# Replacements in a minibinder against a deaminase-reductase domain protein

The target is a bacterial bifunctional deaminase-reductase C-terminal domain-containing protein from Bacilli.

Target sequence: MNKPYRVICHMGMSIDGRVAGAFLGSQQFGPYGKAYEETLQAYASDNWICGRVTFEEHITFGNKADLSAYPEEAIPGEDYLHPAAFSSYAIAVDPEGKLGWQTNVIGDEYPERKGDHIVAILSEAVSDRHLAHLREIGVSYLFAGESKPLSMKVALDKLHKHFGIETFMLLGGGFVNGAFASEGLVDEISLIIAPLVEGVSNSVSLFEYGNSLDQSIRQFRLDKFERIGPDGIRLTYLSNRDA

Starting binder sequence: MDREELFRELYRYYEKNPELFEDYLETGNEGRFLEEFVKWGRRKYGREVSRFLIVAVAKEVLEYLLRKRR

Predicted structure:
Amino acid sequence: MNKPYRVICHMGMSIDGRVAGAFLGSQQFGPYGKAYEETLQAYASDNWICGRVTFEEHITFGNKADLSAYPEEAIPGEDYLHPAAFSSYAIAVDPEGKLGWQTNVIGDEYPERKGDHIVAILSEAVSDRHLAHLREIGVSYLFAGESKPLSMKVALDKLHKHFGIETFMLLGGGFVNGAFASEGLVDEISLIIAPLVEGVSNSVSLFEYGNSLDQSIRQFRLDKFERIGPDGIRLTYLSNRDA
Amino acid sequence: MDREELFRELYRYYEKNPELFEDYLETGNEGRFLEEFVKWGRRKYGREVSRFLIVAVAKEVLEYLLRKRR
């Protein structure tokens, strides 16, 4: 099936396949974190998709919205688009509406993406108070299912339809990566492999299917590989789907 | 810049802006503290140091301040 967009998963990981954990904050990861950002910039994409935990850790820092400020009034069960035009997007897969957005654009916490409009991908189970908050601050939101697990295909179709996005940068974490992979939606995998072992049991891996409906093995073909510095590796894999 | 140097620089930022930690103690709002420190670290060192390290060290500064207070 031919879709009008591509999904590129770009991740930094440890030798043992982890995308979360202490190794990311280590001195030794520094050059590979820099290589990660440089590679991301080279894709020249105007959007990025992350899951709730990644946004919480790097963007919202666990801040919470005060939902008691909103009355318990019904909000229409339809997608909400901020009326202004934007040229770039920060897309958060947040099925339960747990992110405490304070603004509708990325700020100085991620200067390379400053000004990206925030778009939340939600389930229909999210409370009316949360939807009222998002409308108040002007965060756009799109529903992609009645409850978890969401349909990533529905999310991407809506994002393409509403914003004209033709290339989506999927930047983790491992569970959101897994949600896209389980639906067969990942077209390219771009990896920075740092020469580090995380070594912690149950740390999040590159792709975590979790409770996804389709648990199929997905096959890719090696496109490129290269050394980064003395001991790191950059790899690119392409989907076999359109051979 | 190494991790210890970054820690010292972020700690100096705390020393020049002690109200950020005082606000955290009063409100419990860790997010505001981290946001301010990460924003400052990214502005000053973002081209030299990965954002992952800046976030990690900002959390380390907060943990250090909490231990020191004890």

All structures and binding effects here are computed predictions that await experimental testing.

## 1. F52L/A56G

Should the binder carry F52L/A56G, its predicted affinity falls far below that of the starting design. Binder Phe52 originally lies against target Leu24, Phe29, Gly33, Tyr36 and His58, and Ala56 against target Gly25. The mutant cannot be placed reliably. Both replacements shrink helix 4 side chains and probably reduce packing, and glycine may also destabilize the helix. The starting design remains the current lead.

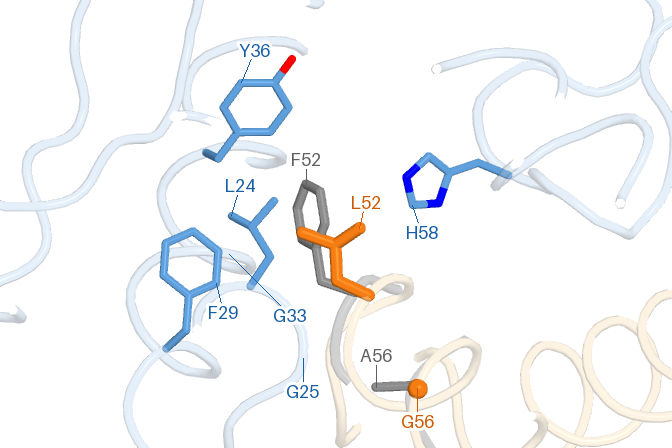
F52L/A56G near target Leu24, Gly25, Phe29 and Tyr36, with old side chains gray, new ones orange and target residues blue. These views use one predicted model apiece and draw its polar contacts as dashes; the text goes by what most predictions agree on, which may be fewer bonds.

## 2. R3H/K39D

Set against the current lead, R3H/K39D shows far inferior predicted binding. In the lead, binder Arg3 hydrogen-bonds to target Gly25 and Gln27, while Lys39 rests against target Asp108 and Glu109. No dependable binding mode emerges for the mutant. Aspartate may be repelled by that acidic loop, and histidine may lack arginine's reach.

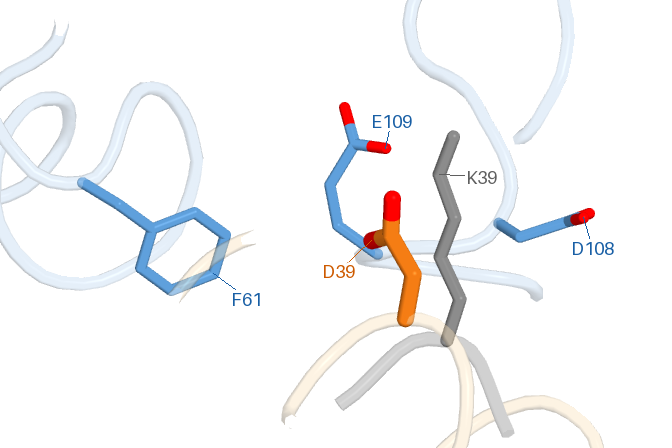
K39D near target Phe61, Asp108 and Glu109.

## 3. E35I/K39E

Compared with the current lead, E35I/K39E produces looser modelled binding. Binder Ile35 keeps the contact with target Phe61, adds Thr60 and removes a negative charge near target Glu109. Glu39, however, puts a new one beside Glu109. Repulsion there may contribute, as may the lost contact between binder Phe52 and target Tyr36.

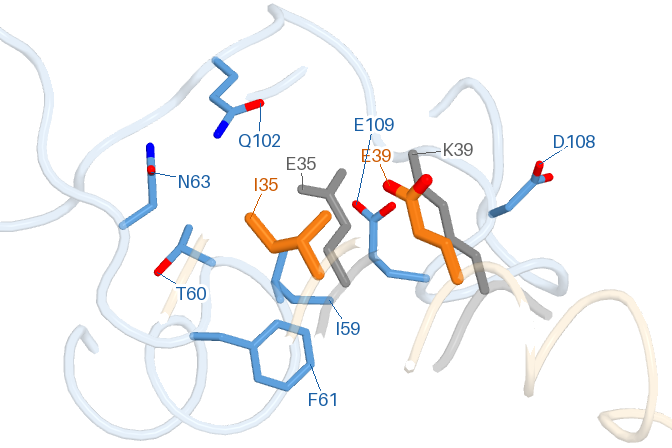
E35I/K39E near target Thr60, Phe61, Asp108 and Glu109.

## 4. N29A/V55Q

With N29A/V55Q, the binder's predicted affinity rises. Binder Val55 only grazes target Glu57 and His58, whereas the longer, polar Gln55 hydrogen-bonds to His58 and the Glu57 backbone and meets target Phe61. Ala29 gives up a marginal contact with target Asn63, and binder Arg42 gains a bond to the His58 backbone. The new bonds may help, but neither replacement is tested alone. This mutant becomes the current lead.

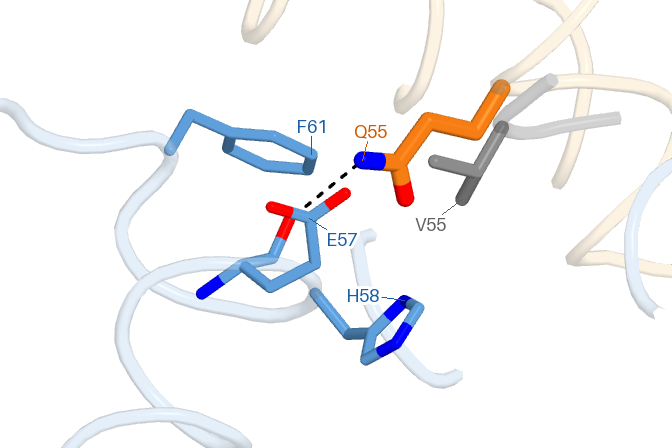
V55Q near target Glu57, His58 and Phe61.

## 5. R8E/R32K/R47K/Q55V

The R8E/R32K/R47K/Q55V mutant proves superior to the current lead in computed binding. Binder Glu8 makes no stable target contact, and Lys32 and Lys47 preserve the bonds from their backbones to target Asn63 and Lys34, respectively. Restoring Val55 removes the glutamine's hydrogen bonds, so these appear dispensable. Binder Leu34 regains contact with target Phe61, and Arg42 its salt bridge to target Glu112, though contacts at the replaced positions do not explain the improvement. The new lead carries R8E/N29A/R32K/R47K.

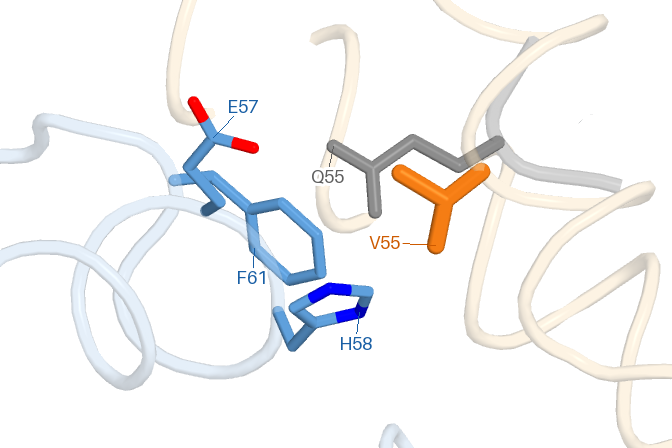
Q55V near target Glu57, His58 and Phe61.

## 6. D2G/V38I/E48S/F52V

Relative to the current lead, D2G/V38I/E48S/F52V produces much looser predicted binding. Binder Asp2 and Glu48 are peripheral, whereas Val38 touches target Phe61 and Phe52 covers the largely hydrophobic patch around target Phe29. The mutant's position on the target is uncertain. Losing the ring at position 52 is a plausible cause, as in mutant 1, but the other replacements may contribute.

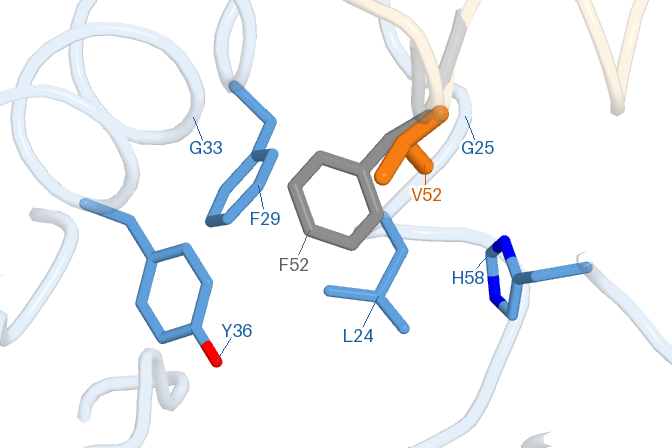
F52V overlaid on the earlier design's pose, near target Leu24, Phe29, Tyr36 and His58.

## 7. L34K/K39Y

If the binder takes L34K/K39Y, its expected affinity drops sharply. Binder Lys34 still meets target Phe61, and Tyr39 stays against target Asp108 and Glu109, adding a hydrogen bond to the latter. Contacts alone do not explain the drop. It may be costly to put a charge beside the nonpolar ring while removing a positive charge from beside the acidic loop.

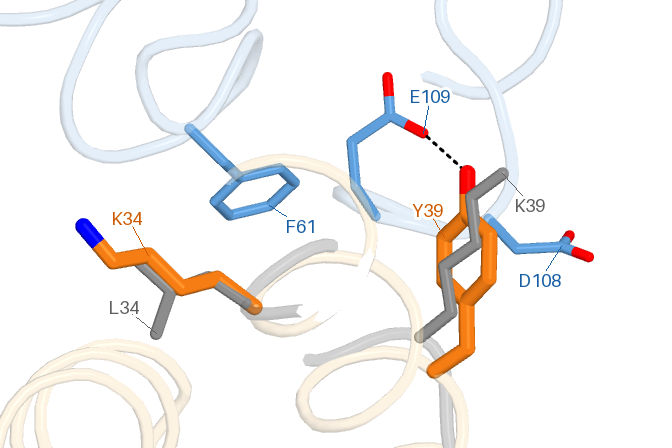
L34K/K39Y near target Phe61, Asp108 and Glu109.

## 8. R3E/K39R

When R3E/K39R is set against the current lead, its modelled binding is greatly inferior. Binder Arg39 retains the positive charge and forms a salt bridge with target Glu109. Glu3 keeps the bond from its backbone to target Gln27 but loses arginine's bond to the target Gly25 backbone. This points tentatively to position 3 as the source of the loss.

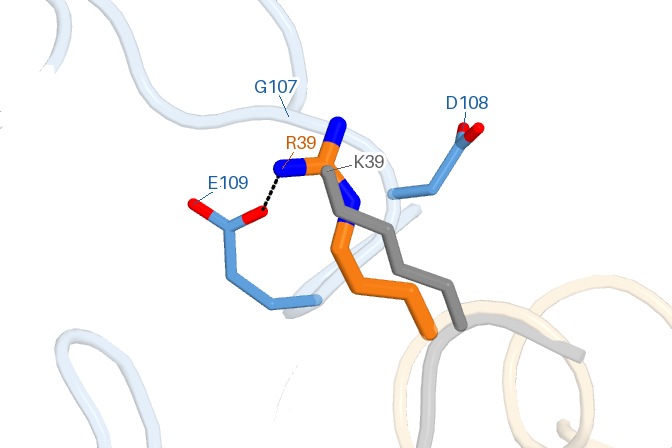
K39R near target Gly107, Asp108 and Glu109.

## 9. F52W/L53M

F52W/L53M produces tighter predicted binding than the current lead. Binder Trp52 contacts target Leu24, Phe29, Gly33, Tyr36 and His58, as phenylalanine does, and its larger ring system may cover them more fully. Flexible Met53 settles against target Gly25, which Leu53 only skims, while binder Ala56 loses that contact. The two contributions cannot be separated, and both replacements pass into the current lead.

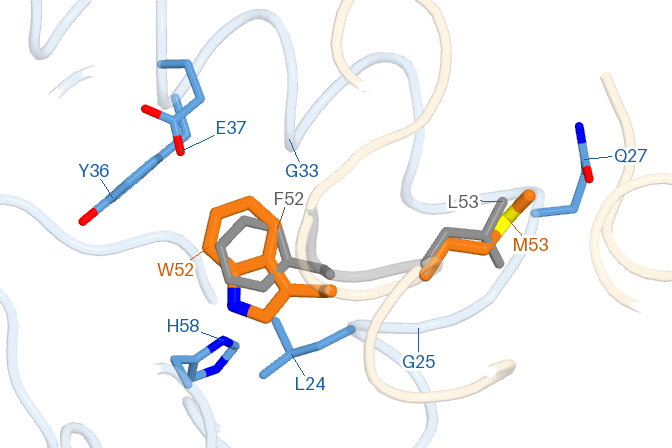
F52W/L53M near target Leu24, Gly25, Tyr36 and His58.

## 10. G31I/K32M

Should the binder carry G31I/K32M, its computed affinity falls steeply. Binder Ile31 makes only glancing contact with the target from Thr60 to Asn63. Binder residues 32 and 35 both lose hydrogen bonds to Asn63, and Arg42 loses its salt bridge to target Glu112. Because Lys32 bonds through its backbone, the added bulk at position 31 may be disturbing how helix 3 sits.

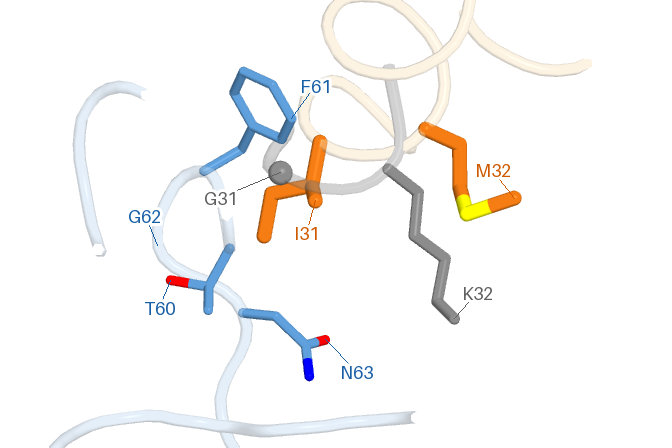
G31I/K32M near target Thr60, Phe61, Gly62 and Asn63.

## 11. L34I/R51H

Against the current lead, the L34I/R51H mutant is inferior in predicted binding. Binder Ile34 preserves the contact with target Phe61. His51 hydrogen-bonds to target His58 and touches Tyr110, but lacks the salt bridge from Arg51 to target Glu37. Binder Arg42 also loses its bond to the target Glu109 backbone. A shorter, mostly neutral histidine seems a poor substitute for the charge pair.

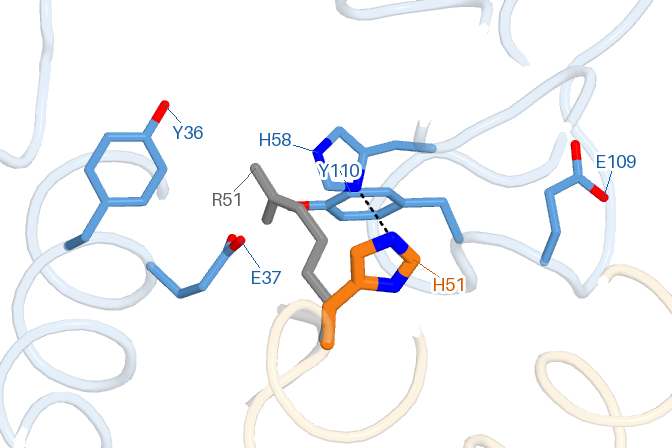
R51H near target Glu37, His58 and Tyr110.

## 12. R51F/K59A

R51F/K59A yields far looser modelled binding than the current lead. Helix 4 loses its salt bridges, from binder Arg51 to target Glu37 and from Lys59 to target Glu57. Phe51 leans on target His58, which binder Trp52 no longer contacts. Nonpolar side chains probably suit these acidic sites poorly.

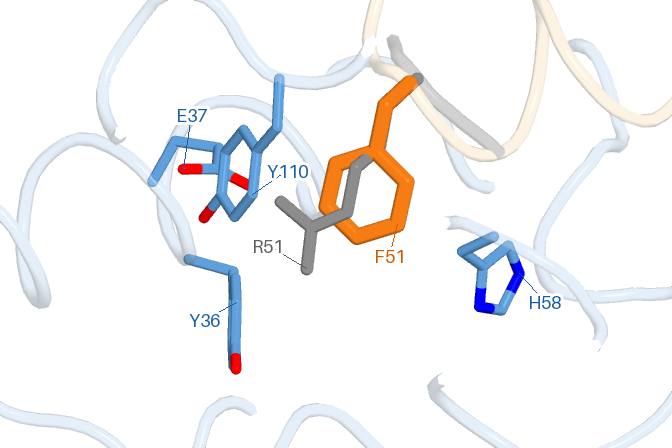
R51F near target Tyr36, Glu37, His58 and Tyr110.

## 13. M1T/D2A/R51M/M53Q

With M1T/D2A/R51M/M53Q, expected affinity falls a long way. Binder positions 1 and 2 have little target contact before or after. Met51 bonds to target Glu37 through its backbone but cannot form the salt bridge, while Gln53 hydrogen-bonds to the backbones of target Leu24 and Ser26. The binder shifts, and its Lys32 and Leu34 lose contacts with target Asn63 and Phe61, respectively. The new bonds apparently do not compensate.

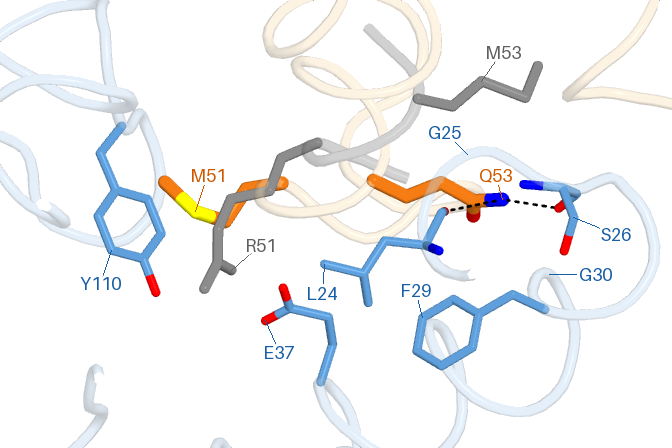
R51M/M53Q near target Leu24, Ser26, Glu37 and Tyr110.

## 14. L34S/R51A

Set beside the current lead, L34S/R51A has far inferior computed binding. Binder Ser34 scarcely reaches target Phe61, and Ala51 cannot pair with target Glu37. Binder Lys59 also loses its salt bridge to target Glu57. The smaller side chains probably sacrifice both hydrophobic packing and electrostatic attraction.

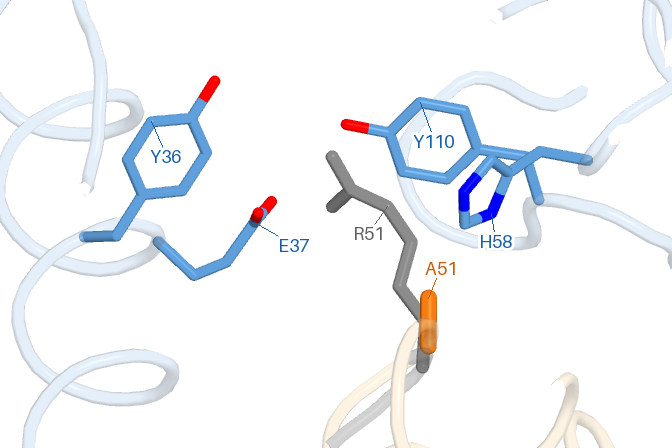
R51A near target Tyr36, Glu37, His58 and Tyr110.

## 15. G31W/R42F

Compared with the current lead, G31W/R42F produces looser predicted binding. Binder Trp31 meets target Phe61 and Gln102 and bonds to Asn63, but binder Lys32 and Glu35 lose their Asn63 bonds. Phe42 stays against target Pro111 without arginine's links to Glu109 and Glu112, and binder Arg51 loses its salt bridge to target Glu37. These polar losses appear to outweigh the added packing.

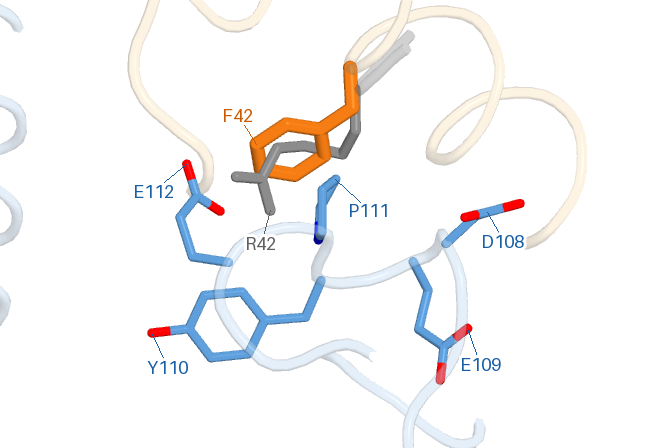
R42F near target Glu109, Pro111 and Glu112.

## Final design and target preferences

The best design is mutant 9, which carries R8E/N29A/R32K/R47K/F52W/L53M. Its interface is modelled with confidence, and its predicted binding is far better than that of the starting design.

Final binder sequence: MDREELFEELYRYYEKNPELFEDYLETGAEGKFLEEFVKWGRRKYGKEVSRWMIVAVAKEVLEYLLRKRR

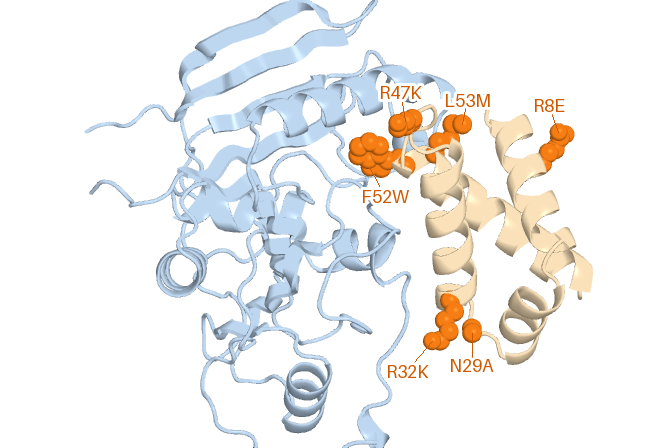
The final complex, with the target pale blue, the binder pale orange and side chains that differ from the start as orange spheres.

Every mutant combines replacements, so preferences at single positions are inferences. On binder helix 4, the predictions favor a large aromatic residue at 52 against the target patch around Phe29 and Tyr36, best as tryptophan paired with Met53. They also favor positively charged Arg51 and Lys59 opposite target Glu37 and Glu57.

On binder helix 3, the favored design has nonpolar Leu34 and Val38 against target Phe61, with Lys39 and Arg42 facing the acidic target loop from Asp108 to Glu112. Glycine at 31 may leave room for hydrogen bonds to target Asn63. On helix 1, binder Arg3 supplies a long hydrogen-bond donor for the target Gly25 backbone.

The predictions disfavor smaller aliphatic residues at binder position 52, acidic residues at 3 or 39, polar residues at 34 and bulk at 31. They also argue against trading the Arg51 salt bridge for extra packing or hydrogen bonds.